Substitutions in a nanobody against a DUF3876 domain-containing protein

The target is a DUF3876 domain-containing protein from Hymenobacter, with the sequence: MKSKLNQLLTAVAVLTMVLFTSCSSNSGTAQFLGEWQSVDSPERPHMTIQERGDNLTLLEGKKEYPLTYDKDNHKLTVNTGFGAMDIIYLDEKNHLLVSGEGEYTQVAK

The starting nanobody, numbered sequentially along its chain, is: QVQLQESGGGLVQPGGSLRLSCAASGRTSNIYYMSWFRQAPGKEREFVAVADWRDGSTFYADSVQGRFTVSRDDAKNTVYLQMNSLKPEDTAVYYCAILLRPSPPRWRLYWGQGTQVTVSA

Here is the predicted structure of the unmutated complex.
């Protein structure tokens, strides 16, 4: 049971990496996709943002959180029920800014 | 394009108070928020407080809630951190950050150089 799930997760991760080059200039969300590591706290679990159907999800450790795209402000929000956290793409640095946590850099492919 | 100047740090006894300032200069139109972070020796940089420029709301880390107050002066593009009831564990370099939205969808984040706060018995 677990080995099939791990194989499926591995296949999804590889597929997501292959789709990196399809980042569209018109996409509101493509720049968020991938694996991200905290700049200030590199020992913290990596944050992965991925597409699941028509939605984005945040994977951190073993937890998944649905993400909402705020089109008007060009940011993501995390729906945890304990106050919204914003995820903002900083194109000049190719970093994410996570409100209350600081900057994250993309993990090398 | 934007410079941040923190000031107001120093040495203070436990229970004392300090007021930090962070003035932004340069191309500072469309401020989204200004915030404070801090980094203690041997520790990771951590969030302290934020002032949202759009609606004036504020938010604080649990460790400083009730003791620290963030405020702003829109005319001077300046954020303040009033720190009361200071404890030795508040000893850190305090950094200011400014988040700008110069033109959608672009965001720009700038950090200050930091100001030292030392709380010593």
């Amino acid at each position: 049971m677990k080995s099939k799930l791990n194989q499926l997760l591995t296949a999804v991760a590889v597929l997501t990496m292959v789709l990196f080059t399809s980042c569209s200039s018109n996409s509101g969300t493509a720049q968020f996709l991938g694996e991200w590591q905290s700049v200030d706290s590199p020992e913290r679990p990596h944050m992965t943002i991925q597409e699941r159907g028509d939605n984005l999800t945040l994977l951190e450790g073993k937890k998944e959180y649905p993400l909402t795209y705020d089109k008007d402000n060009h940011k993501l929000t995390v729906n945890t029920g304990f106050g919204a956290m914003d995820i903002i793409y900083l194109d000049e640095k190719n970093h994410l800014l996570v409100s209350g946590e600081g900057e994250y850099t993309q993990v090398a492919k | 394009q934007v410079q941040l100047q923190e000031s107001g740090g120093g040495l203070v006894q436990p229970g004392g108070s300090l007021r930090l300032s962070c003035a932004a200069s340069g191309r500072t139109s469309n401020i989204y928020y200004m915030s404070w972070f801090r980094q203690a020796p041997g520790k990771e940089r951590e969030f302290v407080a934020v002032a949202d420029w759009r609606d004036g709301s504020t938010f604080y880390a649990d460790s400083v809630q009730g003791r620290f107050t963030v405020s702003r002066d829109d005319a001077k593009n300046t954020v303040y951190l009033q720190m009361n009831s200071l404890k030795p564990e508040d000893t850190a370099v305090y950094y200011c950050a400014i988040l700008l939205r110069p033109s959608p969808p672009r965001w720009r984040l700038y950090w200050g150089q930091g100001t030292q706060v030392t709380v010593s018995a």

Binding was never measured, so every structure and outcome described here is a computational prediction.

The first design combines Y33A in CDR1 with R108P in CDR3, and predicted affinity falls sharply. The binder's Tyr33 only grazes target Leu97 and Ser99, whereas its Arg108 forms salt bridges with target Asp91 and Glu92. Proline removes that charge and constrains the backbone, a plausible cause, but the variant has no reliable pose and the substitutions cannot be separated.

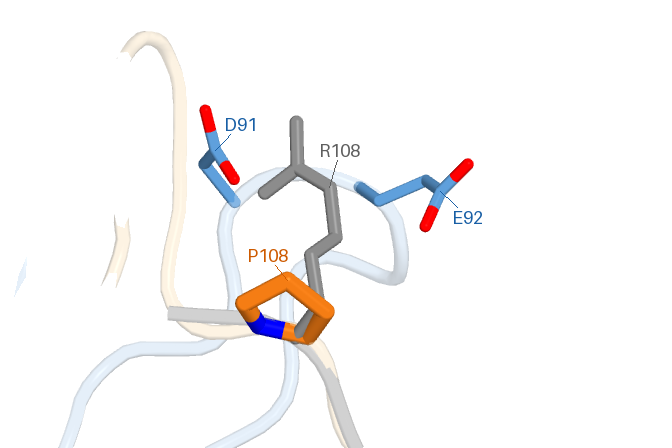
R108P near target Asp91 and Glu92, overlaid on the earlier pose, with the old side chain gray, the new one orange and target residues blue. In every panel, a dashed line is a polar contact in that particular model; the description keeps to bonds found in a majority of the models.

With R108Y alone, predicted affinity again drops far below that of the starting nanobody. No dependable complex emerges. Neutral tyrosine cannot form salt bridges, which suggests that pairing with the target's acidic loop helps anchor CDR3.

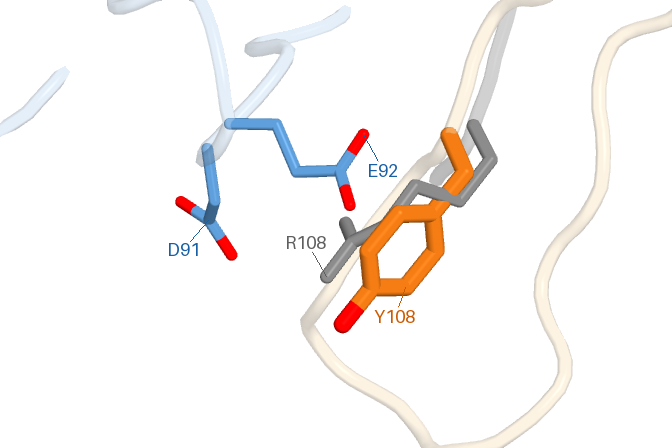
R108Y beside target Asp91 and Glu92.

W107Y, also in CDR3, raises predicted affinity and gives a new working design. Both rings rest against target Ile88, but the hydrogen bond moves from the backbone of target His74 to that of Asn73. Binder Tyr32 also gains contact with target Ile88, and binder Arg54 a hydrogen bond to target Asn73, so the smaller ring may let neighbouring loops settle closer.

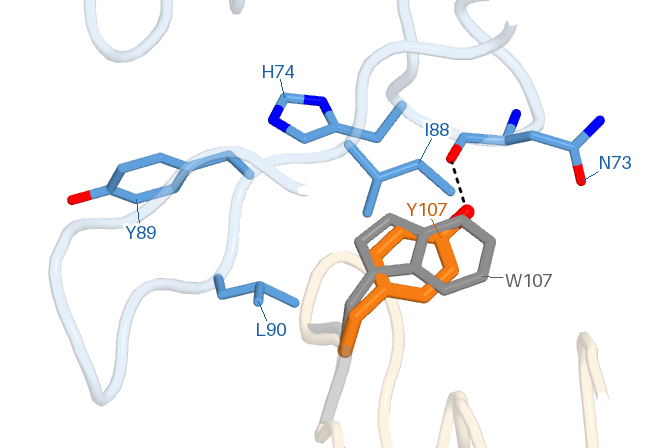
W107Y among target Asn73, His74 and Ile88.

Pairing R54K in CDR2 with R106K in CDR3 leaves predicted affinity about level, and neither is kept. Binder Arg54 loses its hydrogen bond to target Asn73, and binder Arg106 its salt bridge to target Asp91. The lysines only brush those partners, so both interactions appear dispensable.

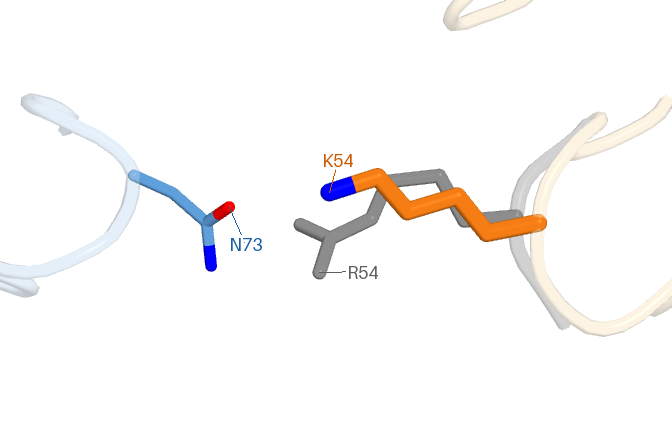
R54K beside target Asn73.

The next design carries P104S in CDR3, and predicted affinity falls steeply. Binder Pro104 has no persistent target contact, and the serine variant cannot be placed reliably, so contacts offer no explanation. Proline's rigidity may support the loop in this sequence context.

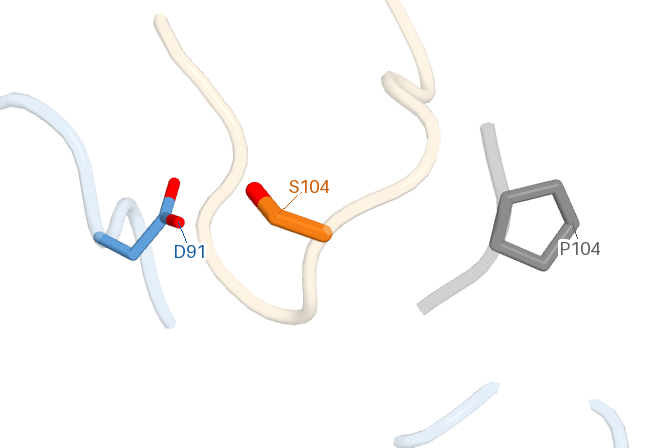
P104S near target Asp91, overlaid on the earlier pose.

L109Y in CDR3 brings a large fall in predicted affinity. Binder Leu109 sits against target strand residues Leu90, Leu97 and Glu103. Of these, tyrosine keeps only Leu90, and it hydrogen-bonds to target Glu92 in a different binding pose. The ring is probably too bulky for the space leucine fills.

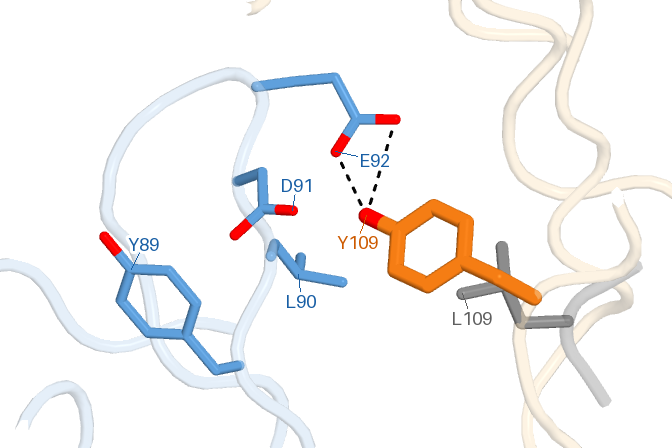
L109Y near target Leu90 and Glu92, with the old binder overlaid on the new pose.

When Y33E, P104S and P105R are made together, predicted affinity rises, and all three enter the working design. Binder Tyr33, by now hydrogen-bonded to target Asp86, gives way to a glutamate that just reaches target Leu97. In CDR3, Ser104 skims target Asn73 and His74, while Arg105 lies against His74 as proline did. These contacts do not explain the gain, but P104S, damaging alone, is evidently tolerated in this company.

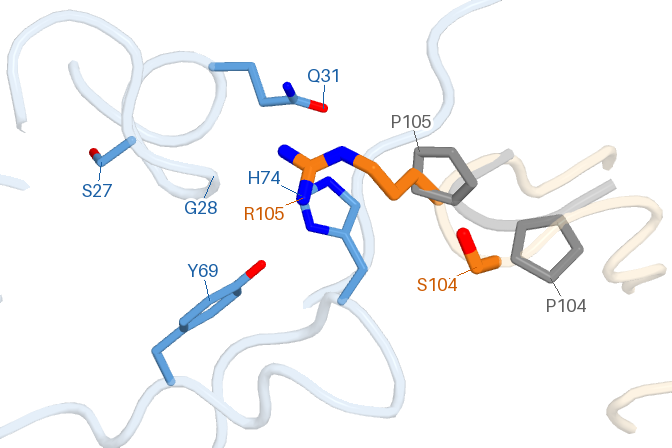
P105R and P104S near target Ser27, Gly28, Tyr69 and His74.

Restoring tryptophan with Y107W lowers predicted affinity sharply. Like tyrosine, it bonds to the backbone of target Asn73 and touches Ile88. It even adds packing against Asn73, while binder Arg105 gains a hydrogen bond to target Tyr69. The loss is not apparent from these contacts, although it agrees with the earlier preference for tyrosine.

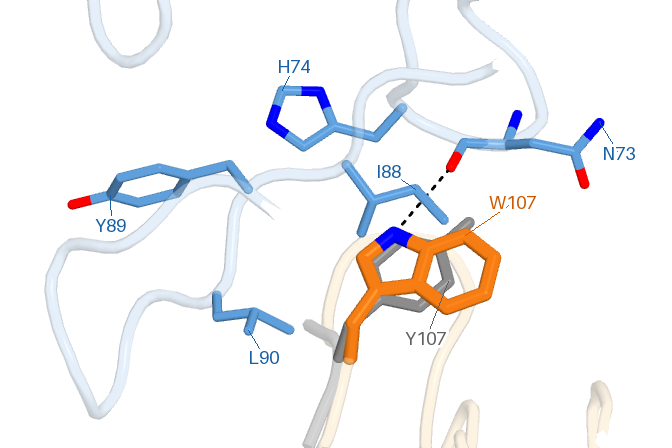
Y107W among target Asn73, His74 and Ile88.

With R105S and L109M, predicted affinity falls. Binder Ser105 still meets target His74, and binder Met109 still covers target Leu90, Leu97 and Glu103, but the hydrogen bond from binder Tyr32 to target Lys75 disappears. Either the shorter serine or the more flexible methionine could be disturbing the fit at a distance.

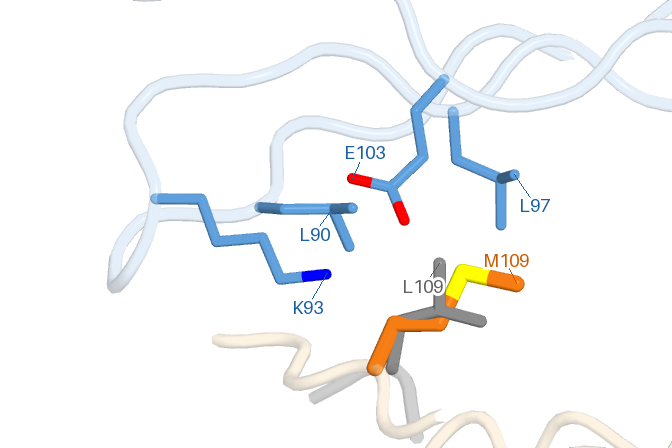
L109M among target Leu90, Leu97 and Glu103.

A design combining Y32D, F59L and L109N shows a steep fall in predicted affinity and yields no trustworthy pose. Phe59 in CDR2 has no lasting contact to lose. However, the binder gives up both the tyrosine that bonds to target Lys75 and the leucine that covers target Leu90 and Leu97. Shorter, polar replacements probably serve these roles poorly.

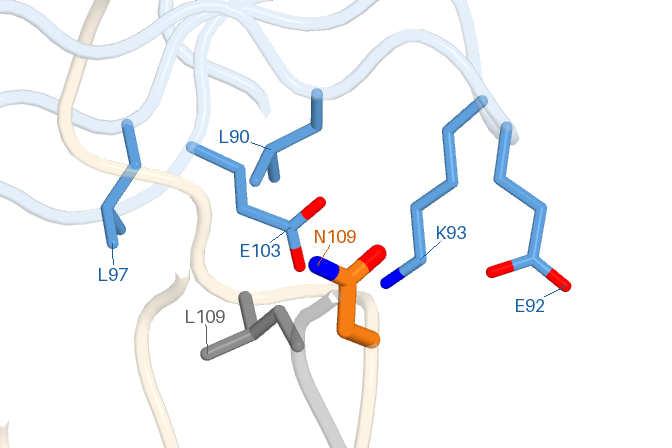
L109N near target Leu90, Leu97 and Glu103, overlaid on the earlier pose.

Y32I with R108F also lowers predicted affinity greatly. Binder Ile32 has no hydroxyl to offer target Lys75 and makes no stable contact. Binder Phe108 still lies against target Glu92, but without arginine's salt bridge. Either lost polar interaction could account for the fall.

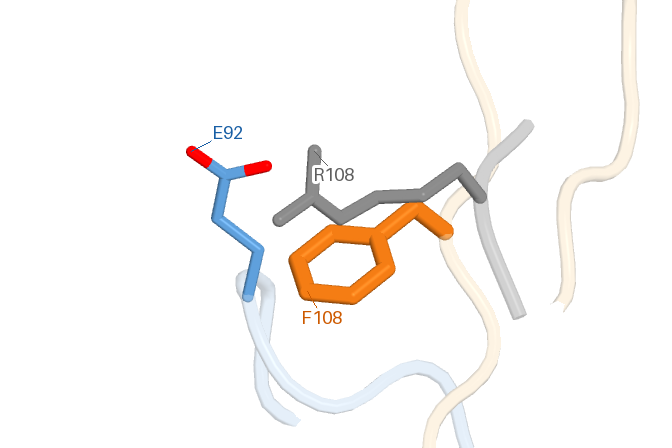
R108F beside target Glu92.

After R54V and L109Q, predicted affinity is far lower and the binder's placement is uncertain. Valine removes the positive charge of binder Arg54 from near target Lys75, which should do little harm. Suspicion falls more on glutamine, whose polar amide replaces the hydrophobic side chain facing target Leu90 and Leu97.

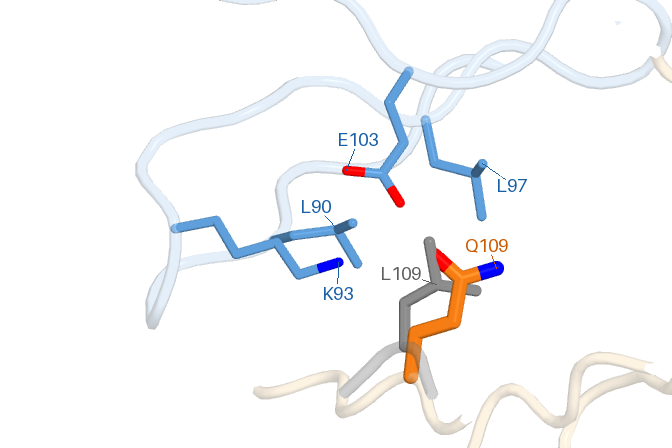
L109Q among target Leu90, Leu97 and Glu103.

N30G in CDR1 and P102R in CDR3 together raise predicted affinity, and both join the working design. Neither position holds a steady target contact before or after, so the gain has no direct explanation at the interface. Both substitutions allow more backbone freedom, which might help the loops present their other residues.

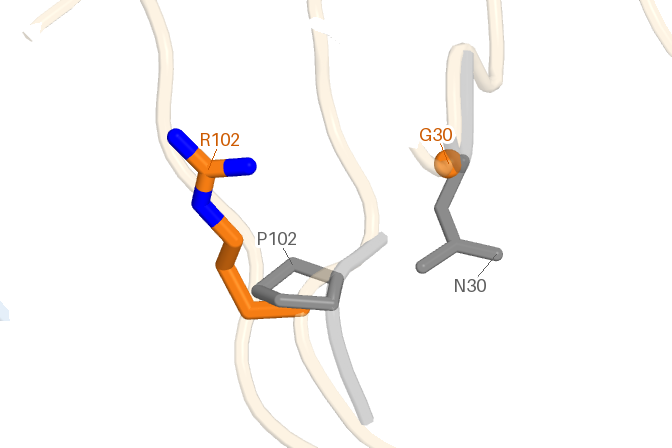
N30G and P102R, with no target residue close enough to draw.

R54V on its own leaves predicted affinity essentially unchanged and is not adopted. Binder Arg54 hydrogen-bonds to target Asn73 but lies near the like charge of target Lys75. Valine does neither, so the lost bond and the relieved repulsion may cancel. This also points to L109Q as the likelier cause of the earlier fall.

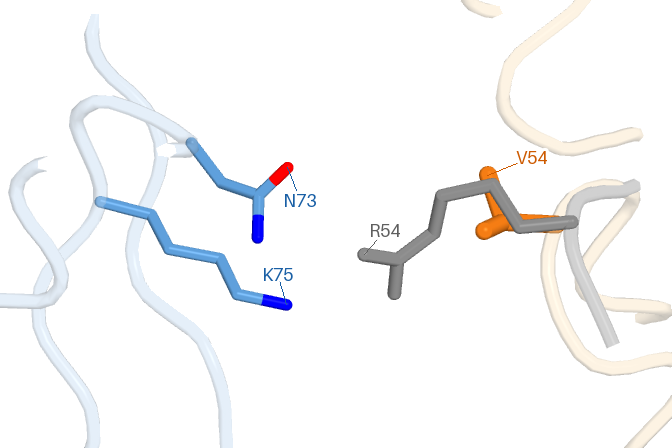
R54V near target Asn73 and Lys75.

The CDR3 substitutions S104Y, R108Y and L109E send predicted affinity sharply down, and no credible pose remains. Binder Ser104 has only glancing contacts to lose, but replacing Arg108 removes the salt bridges to target Asp91 and Glu92. Glutamate would also bring a negative charge beside target Leu90, Leu97 and the acidic Glu103, probably compounding the loss.

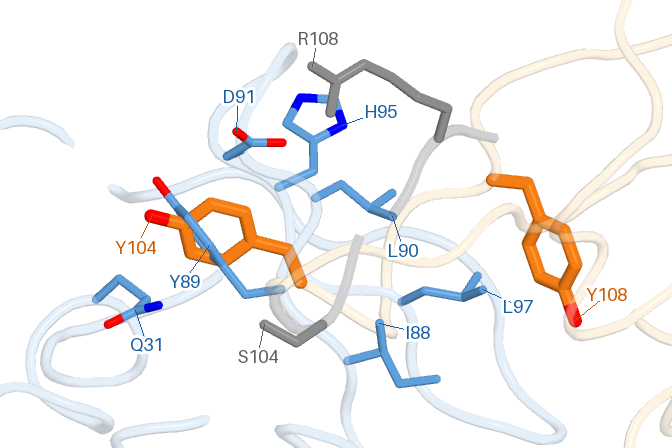
S104Y and R108Y near target Gln31, Ile88, Leu90 and Asp91, overlaid on the earlier pose.

With S29E in CDR1 and D52N in CDR2, predicted affinity holds roughly steady, and the working design stays as it is. Neither position engages the target in either form, which may be why the changes in charge matter little. Binder Arg106 gains contact with target Asp91, without evident benefit.

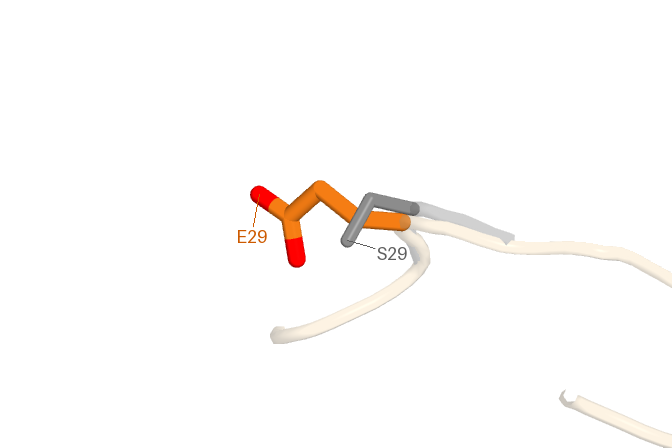
S29E, with no target residue close enough to draw.

Combining Y32I, R105K and Y107V produces a large fall in predicted affinity and leaves the pose unresolved. Lysine preserves the charge of binder Arg105 next to target His74. The other substitutions remove both tyrosines that lean on target Ile88, along with their hydrogen bonds to target Lys75 and the Asn73 backbone. Branched aliphatic side chains probably cannot do this double duty.

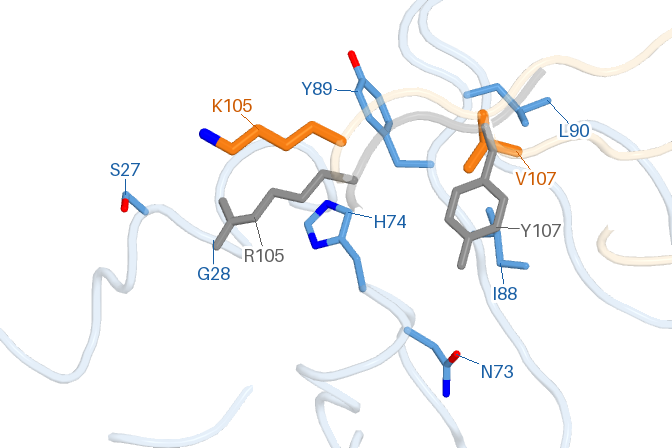
Y107V and R105K near target Asn73, His74 and Ile88, overlaid on the earlier pose.

D52N, R54V and Y107W together lower predicted affinity. Binder Asn52 and Val54 make no lasting contact, while binder Trp107 keeps the bond to the target's Asn73 backbone and presses on Asn73 and Ile88. Because earlier designs carrying D52N or R54V change little, tryptophan is the likeliest cause, although its contacts again do not show why.

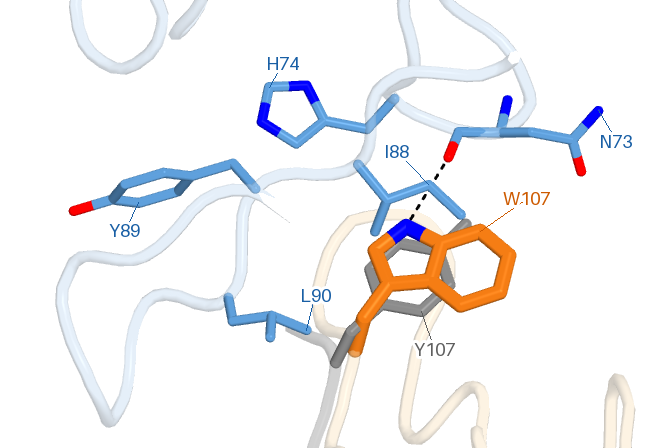
Y107W beside target Asn73, His74 and Ile88.

With R105M and R108D, predicted affinity falls. Binder Met105 retains contact with target His74 and adds Gly28, whereas binder Asp108 trades the salt bridges for a like charge near target Glu92. The fall is milder than in other designs lacking Arg108, perhaps because target Asp91 gains packing from binder Arg106 and a backbone-to-backbone hydrogen bond with binder Tyr107.

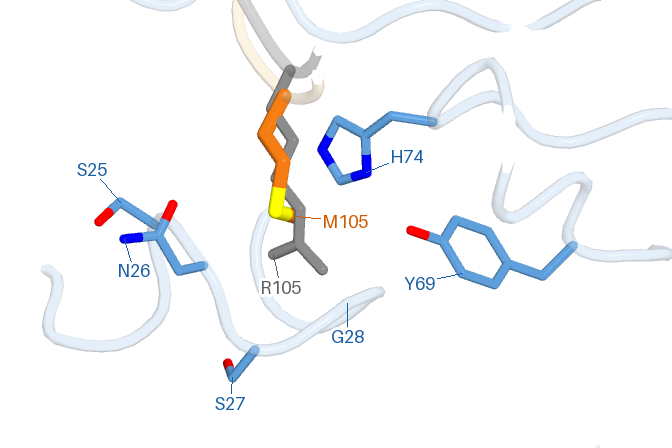
R105M near target Gly28, Tyr69 and His74.

The best design overall carries N30G, Y33E, P102R, P104S, P105R and W107Y. Its predicted affinity is far above that of the starting nanobody, and its interface is modelled with confidence. Its sequence is: QVQLQESGGGLVQPGGSLRLSCAASGRTSGIYEMSWFRQAPGKEREFVAVADWRDGSTFYADSVQGRFTVSRDDAKNTVYLQMNSLKPEDTAVYYCAILLRRSSRRYRLYWGQGTQVTVSA

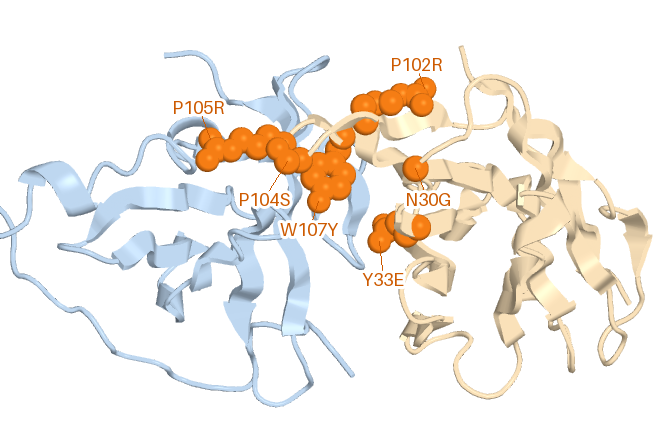
The whole final complex, with the target pale blue, the binder pale orange and side chains that differ from the start as orange spheres.

Against this target, the predictions favor three adjacent CDR3 side chains with distinct chemistry. Tyr107 provides a ring for target Ile88 and a hydrogen bond to the Asn73 backbone, Arg108 a positive charge for target Asp91 and Glu92, and Leu109 a compact hydrophobic surface for target Leu90 and Leu97. In CDR1, they appear to favor Tyr32 against target Lys75 and Ile88, although it is never changed alone.

Other binder contacts persist but are untested. In CDR3, Leu99 meets target Leu97, and Arg101 bonds to target Asp72 and Asn73. In the framework, Phe37 and Phe47 cover target Gly102 and Gly100, Glu44 and Arg45 engage the target loop at Asp40 and Ser41, and Trp111 bonds to target Glu103.

The predictions tolerate change at binder positions 29, 52, 54 and 106. They favor Gly30 with Arg102, and Glu33 with Ser104 and Arg105, as groups whose individual contributions are unknown. They argue against introducing Ser104 alone, returning to tryptophan at 107, removing the positive charge at 108, or placing a bulky aromatic, polar or acidic side chain at 109.